# Editing a minibinder against a Rhodococcus ferredoxin

The target is a ferredoxin from Rhodococcus: MPTITYIQPDGEPVTVESEEGMSVMETATSNSVDGIIGECGGNASCGTCHVYVDLEWLDRLDSIGGAEEEMLEFVAEARESNSRLGCQIPLVDRISGISVTVPASQI

The starting binder has 64 residues: NPRDPAVIKRRLKRILRAIRRGDDREEIRREIEYLYNLLASMSGEDAEDAMAILNFLIWLFRAR

Backbone model:
Amino acid sequence: MPTITYIQPDGEPVTVESEEGMSVMETATSNSVDGIIGECGGNASCGTCHVYVDLEWLDRLDSIGGAEEEMLEFVAEARESNSRLGCQIPLVDRISGISVTVPASQI
Amino acid sequence: NPRDPAVIKRRLKRILRAIRRGDDREEIRREIEYLYNLLASMSGEDAEDAMAILNFLIWLFRAR
């Protein structure tokens, strides 16, 4: 079962187990991880599941799709080169142990 | 050209800033309505992506 660590704005790590194929956003909401809303349910239709992917893991992720690319310009905290929408990152064994940082705000 | 994706993106960003600043709500509503009608008359992936962003801004506007 893939695992993920969410680094909170205060630096606190929250590590949870997920299921193969469950997104970063779905895993966070299912485990009550603070700071990720996912209002639209995961279709890159809102900017409320923004995360910063630890650079060590960034190269292992699939390329950003066009819709995600555009929505990232509308997220509450500044978009950086390692910004992704959590609904667009399926957790699979190949990236088990991935670390993401939760922005201070999603709104 | 009001249908240029770059022009539409700039208008979407203006709406976002207006919502965050707490600008006059009727003015924001009129801008949203204008873009909604414009985008509804368009087709293609760029128009679909812009509409998704506008729907998010509508949600944000109502939440504030």

The site on the target has a helical part, made of Gly66, Ala67, Glu70, Met71, Glu73 and Phe74. Loops supply the rest: Glu39, Ser45 to Thr48, Val75, Ala76 and Ile107. The site thus mixes acidic side chains with nonpolar surface, and the binder meets it with the first and third of its three helices.

Every structure and outcome here is computed, and none is measured. Each round edits the template, meaning the best design so far, and is judged against it.

## The middle of the interface

Round 1. How would Leu12His and Phe56Trp together change the binder's engagement with the target?

Prediction: they weaken it. In the template, the binder's Leu12 rests against the target's Phe74, while its Phe56 lies across the target's Cys46, Gly47, Thr48 and Met71. The edited binder has no reliable modelled placement, so there are no new contacts to read. Histidine brings polarity to a nonpolar contact and tryptophan needs more room than phenylalanine. Either could be the trouble, and both edits are dropped.

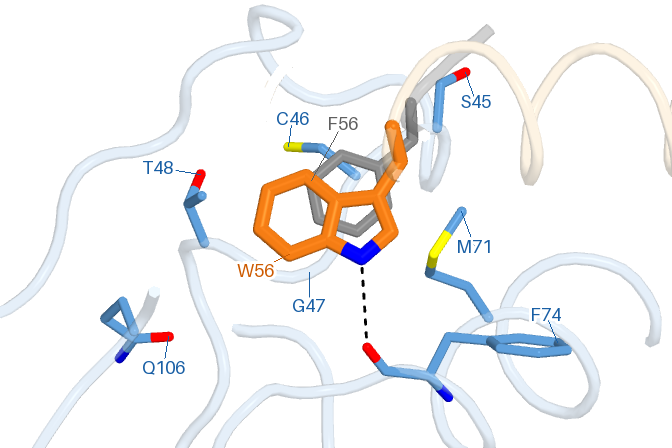
Phe56Trp beside the target's Ser45 to Thr48, Met71 and Phe74, with the old side chain in gray, the new one in orange and target residues in blue. Dashes in these pictures mark polar contacts in a single prediction; the discussion ignores those that don't recur across predictions.

Round 2. Where does the Phe56Val variant land relative to the template?

Prediction: far below it. Again the binding arrangement is uncertain, but this time a single edit is responsible. Valine is nonpolar too, yet it is short and branched, and probably cannot span the surface from the target's Cys46 loop to Met71. A flat ring suits a stretch where glycine leaves the backbone accessible. Phe56 stays.

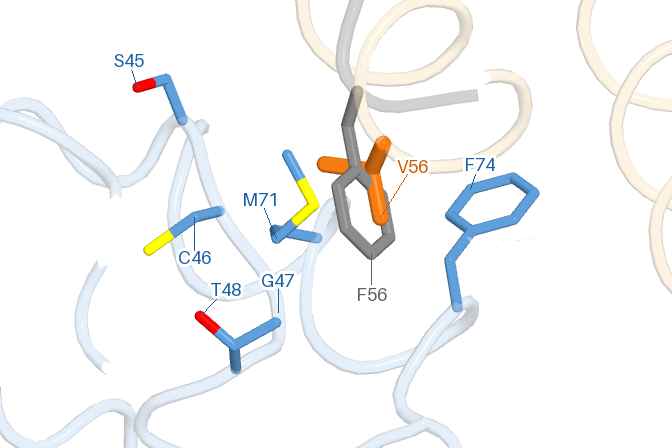
Phe56Val with the target's Cys46, Gly47, Thr48 and Met71.

Round 3. Does Ile53Phe hurt or help binding to the target?

Prediction: it hurts badly. The binder's Ile53, about a helical turn from Phe56, nestles against Glu70, Met71 and Phe74 on the target's helix. With phenylalanine there, no dependable complex emerges. A plausible reading is that the space fits isoleucine closely and cannot take a rigid ring. We keep Ile53.

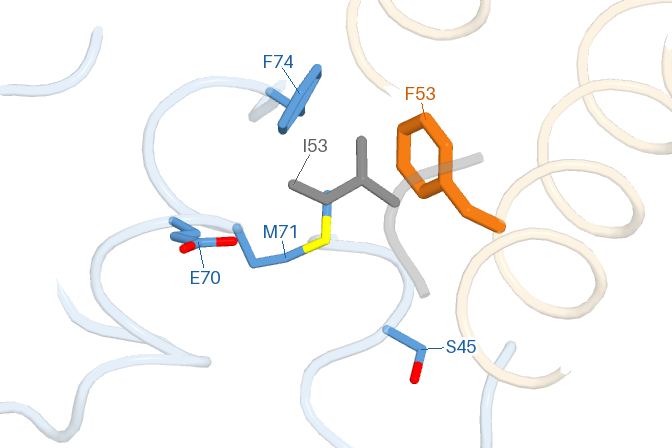
Ile53Phe with the target's Glu70, Met71 and Phe74.

## Around the target's Phe74

Round 4. Is Leu16Asn likely to strengthen binding?

Prediction: yes, likely. Leu16, on the binder's first helix, touches the target's Phe74, and asparagine keeps that contact. The differences lie elsewhere: the binder's Arg20 gains a hydrogen bond to the backbone of Phe74, while its Trp59 loses one to the target's Glu39. Perhaps a smaller, polar residue one turn away lets the arginine reach that backbone. Asn16 joins the template.

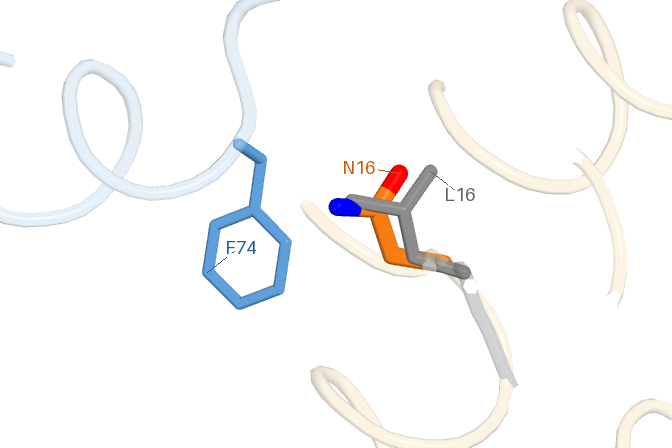
Leu16Asn next to the target's Phe74.

Round 5. Is Ile53Ala likely to make the binder stickier toward the target?

Prediction: no, likely much less sticky. Alanine still touches the target's Phe74 but falls short of Glu70 and Met71. On the binder's first helix, Lys9 loses its salt bridge to Glu73, and Lys13 comes away from Phe74. The hydrogen bond from Trp59 to Glu39 returns without making up the loss.

Since both a larger and a smaller residue fare poorly, position 53 seems to depend on a close fit. The edit is set aside.

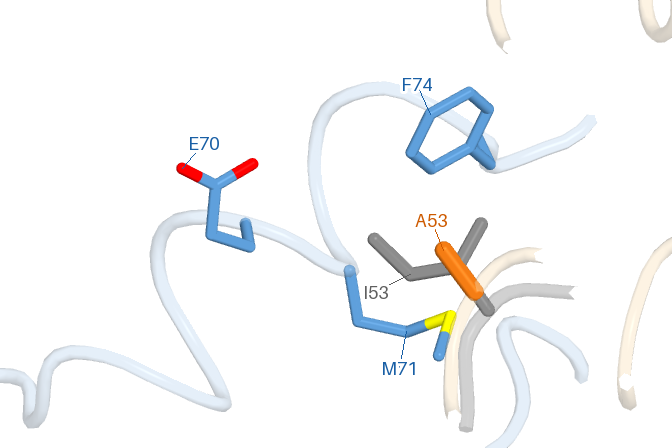
Ile53Ala facing the target's Glu70, Met71 and Phe74.

## The edge by Ala76 and Ile107

Round 6. Does Ala63Leu improve binding, or is it a liability?

Prediction: it improves binding. Ala63, at the end of the binder's third helix, makes no lasting contact with the target. Leucine reaches the target's last residue, Ile107, which the binder's Trp59 and Leu60 already touch. The likely benefit is that more nonpolar surface is shielded from water, using a residue that is comfortable in a helix. Leu63 is carried forward alongside Asn16.

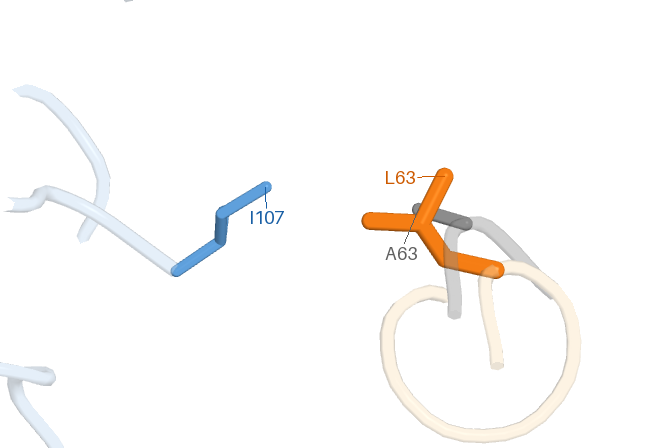
Ala63Leu beside the target's Ile107.

Round 7. What would Arg20Phe and Asp49Met together do to engagement with the target?

Prediction: they weaken it greatly. Phe20 keeps the arginine's contact with the target's Ala76 and adds Ile107, but it cannot make the hydrogen bond to the Phe74 backbone. Where the binder's Asp49 only grazes Ala67, methionine lies against Ala67, Glu70 and Met71. Meanwhile the binder's Ile53 loses Glu70 and its Phe56 loses Met71.

The new contacts may therefore come at the expense of established ones. We cannot divide the blame between the two edits, and neither is kept.

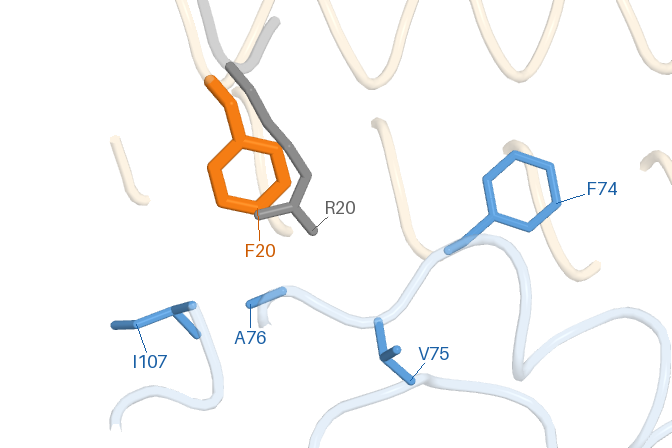
Arg20Phe with the target's Phe74, Val75, Ala76 and Ile107.

Round 8. How does the Leu60Met variant stand relative to the template?

Prediction: far below it. The binder's Leu60 sits against the target's Ile107, whereas methionine holds no consistent contact with the target. The two residues are similar in size and both nonpolar, but methionine is unbranched and more flexible. Leucine's compact, forked end probably supplies the shape this spot needs, so Leu60 remains.

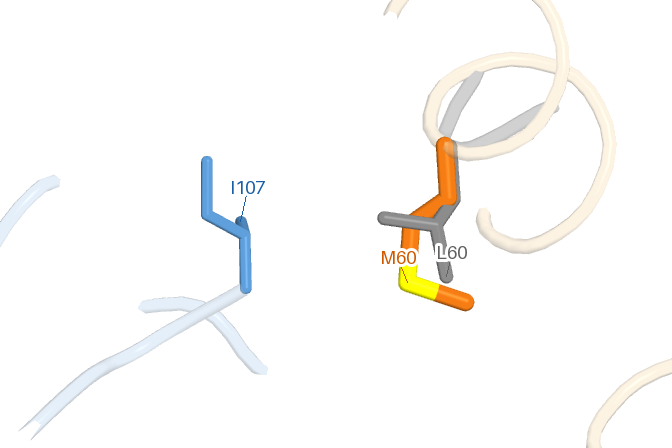
Leu60Met near the target's Ile107.

Round 9. Do Leu12Phe and Arg20His hurt or help binding?

Prediction: they hurt considerably. The binder's Phe12 touches the target's Phe74, as leucine does. His20, however, gives up both the backbone hydrogen bond and the contact with Ala76, and merely brushes Ile107. The binder's Ile53 also slips off Glu70.

Histidine can donate hydrogen bonds, but it lacks arginine's reach. That makes it a natural suspect, although the bulkier residue at position 12 may contribute. The template is unchanged.

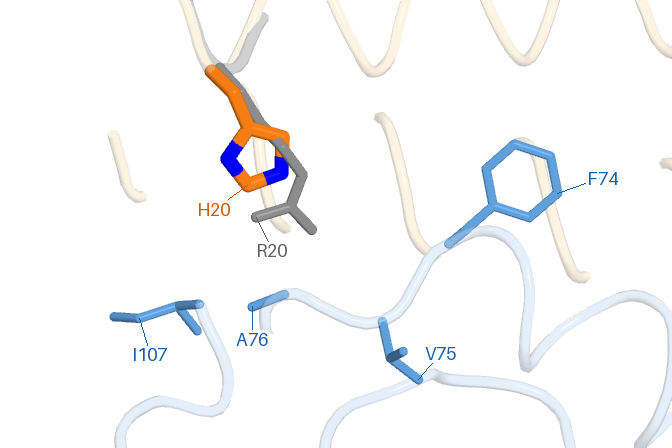
Arg20His with the target's Phe74 to Ala76 and Ile107.

Round 10. Is Arg20Glu likely to strengthen binding?

Prediction: no, it probably weakens binding a great deal. Glutamate keeps none of the arginine's contacts, and the binder's Leu63 also loses the target's Ile107. A carboxylate cannot donate a hydrogen bond to a backbone carbonyl, and its negative charge is a poor match for an acidic target.

Here position 20 is changed alone. Phenylalanine, histidine and glutamate all forfeit the same bond to Phe74, which suggests that a long hydrogen-bond donor is what matters. Arg20 stays.

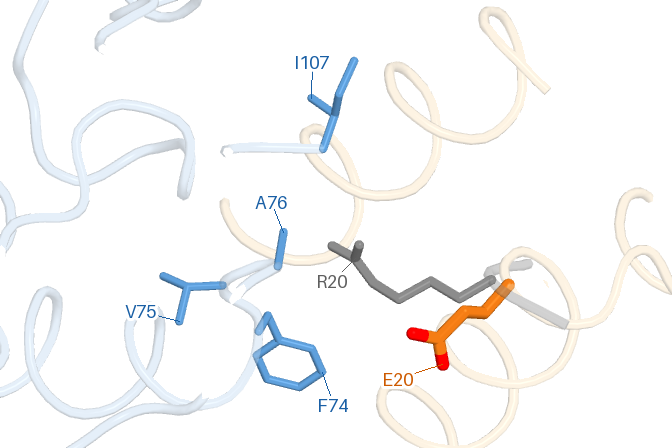
Arg20Glu alongside the target's Phe74, Val75, Ala76 and Ile107.

## The two ends of the third helix

Round 11. Are Asp49Asn and Arg64Lys likely to make the binder stickier?

Prediction: yes, likely stickier. Asn49 settles against the target's Ala67, which aspartate only skims. At the binder's tail, Lys64 lightly touches Ile107, where arginine has no stable contact. The binder also loses the salt bridge from Lys9 to Glu70 and a contact between its Ala52 and the target's Ser45.

Asparagine removes a negative charge near the target's Glu70 with little change in size, which may ease repulsion. Neither edit is tested alone, however, so the credit belongs to the pair. Both enter the template.

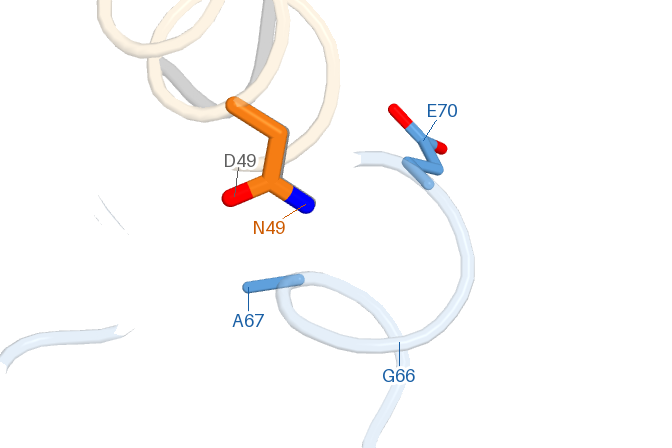
Asp49Asn with the target's Gly66, Ala67 and Glu70.

## Across the binder's three helices

Round 12. Do Tyr34Phe and Ser41Glu improve binding, or are they a liability?

Prediction: neither; they are about neutral. Both positions lie on the binder's second helix, and neither holds a contact with the target before or after. Removing a hydroxyl and adding a negative charge seem to matter little this far from the site. The binder's Ala52 regains the target's Ser45, to no clear advantage, and the edits are not adopted.

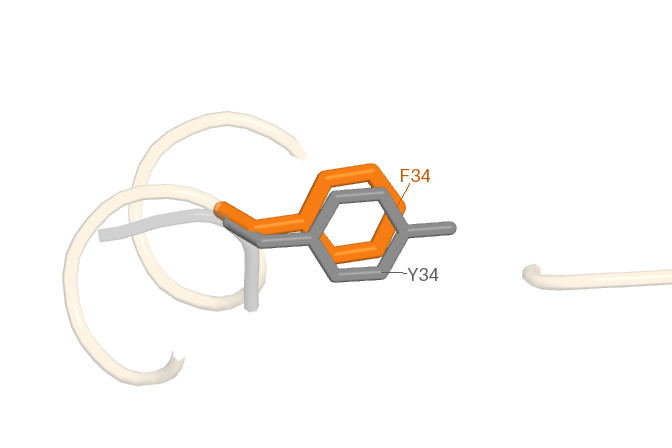
Tyr34Phe, with no target residue near enough to appear.

Round 13. How would Leu35Val and Asn37Asp alter engagement with the target?

Prediction: they leave it essentially unchanged. These are also second-helix positions, out of contact with the target in both versions. Notice that the exchange between asparagine and aspartate, part of a gain at position 49, passes here in reverse without apparent cost. The effect of a charge probably depends on what it faces. The template stands.

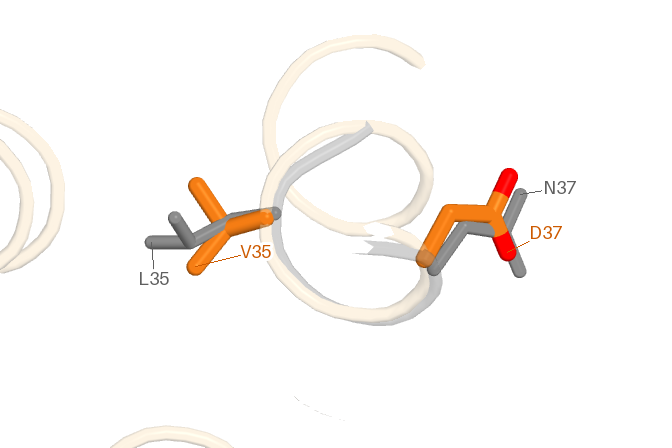
Leu35Val and Asn37Asp, with no target residue close by.

Round 14. Where does the variant with Arg14Lys and Asp23Gly land relative to the template?

Prediction: roughly on par. Position 14 is on the binder's first helix and position 23 is in the loop after it, and neither engages the target with its old or new residue. Lysine preserves the positive charge, and loops often accommodate glycine. The salt bridge from the binder's Lys9 to Glu70 reappears without an evident gain, suggesting that it is dispensable. These edits are left behind.

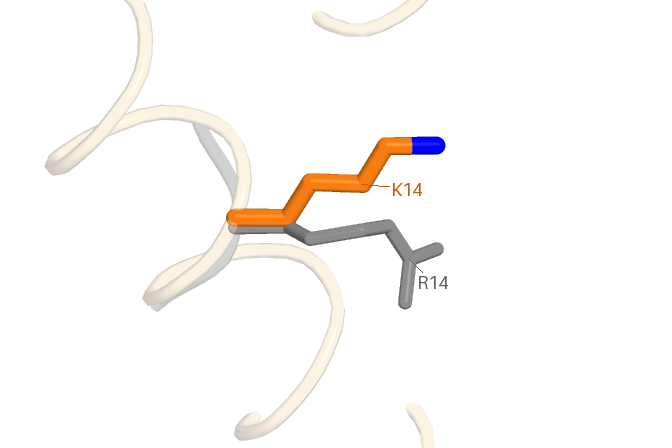
Arg14Lys, with no target residue within drawing distance.

Round 15. Does Asn49Arg hurt or help binding?

Prediction: neither, to any clear degree. Arginine retains the contact with the target's Ala67 and reaches across to form a hydrogen bond with the backbone of Ala44. At the same time, the binder's Phe56 loses Met71, just as it does in the variant containing Met49. A long side chain here may disturb nearby packing enough to offset what it adds. Asn49 is retained.

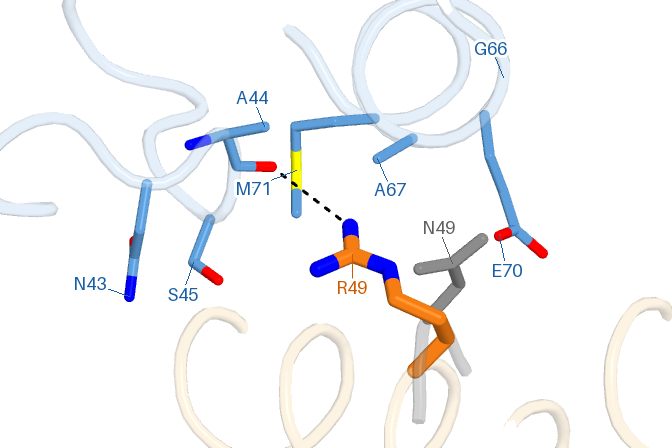
Asn49Arg among the target's Ala44, Ser45, Ala67, Glu70 and Met71.

Round 16. Is Leu35Val, on its own, likely to strengthen binding?

Prediction: no, it is probably neutral. Neither leucine nor valine at this second-helix position makes a steady contact with the target. The result agrees with round 13 and suggests that the two edits there are not hiding large opposing effects. Leu35 stays.

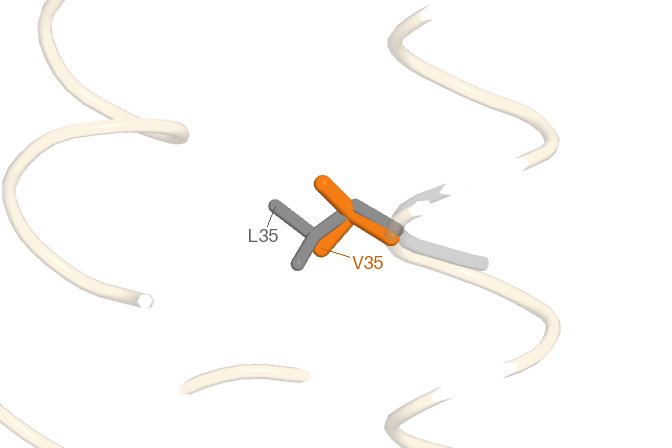
Leu35Val, with no target residue near enough to be shown.

## The resulting design

The best design overall is the one from round 11, carrying Leu16Asn, Asp49Asn, Ala63Leu and Arg64Lys. It is predicted to bind far better than the starting binder, and its interface is modelled with confidence.

Its sequence is: NPRDPAVIKRRLKRINRAIRRGDDREEIRREIEYLYNLLASMSGEDAENAMAILNFLIWLFRLK

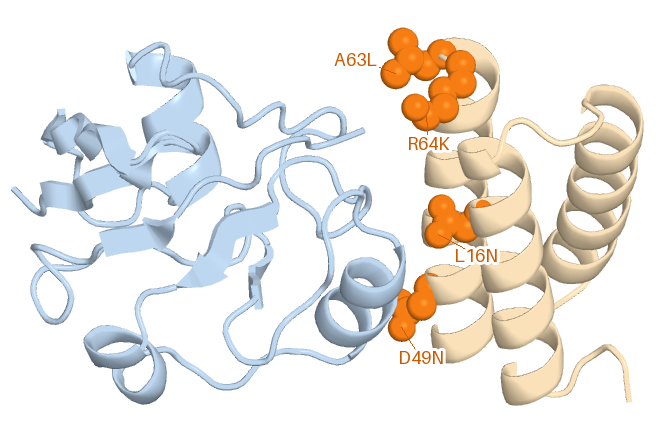
The whole final complex, with the target in pale blue, the binder in pale orange and the side chains that differ from the start as orange spheres.

## What this target wants from a binder

The predictions favor a closely fitted nonpolar center on the binder's third helix. Ile53 meets the target's Glu70, Met71 and Phe74, and Phe56 spreads its ring from the Cys46 loop to Met71. Farther along, Trp59, Leu60 and Leu63 gather around the target's Ile107, with branched leucines preferred at both 60 and 63.

On the first helix, the favored design surrounds the target's Phe74 with Leu12, Lys13 and a small, polar Asn16. Lys13 also pairs with Glu73, and Arg20 supplies a long, positive hydrogen-bond donor to the Phe74 backbone. Facing Ala67, neutral Asn49 is favored together with Lys64 at the tail, and arginine at 49 does about as well.

The predictions argue against enlarging or shrinking Ile53, shrinking Phe56, putting methionine at 60 and replacing Arg20, whose swap to glutamate is costly even alone. The edits tried away from the interface offer little, and an added contact is not expected to help when it displaces packing at the center.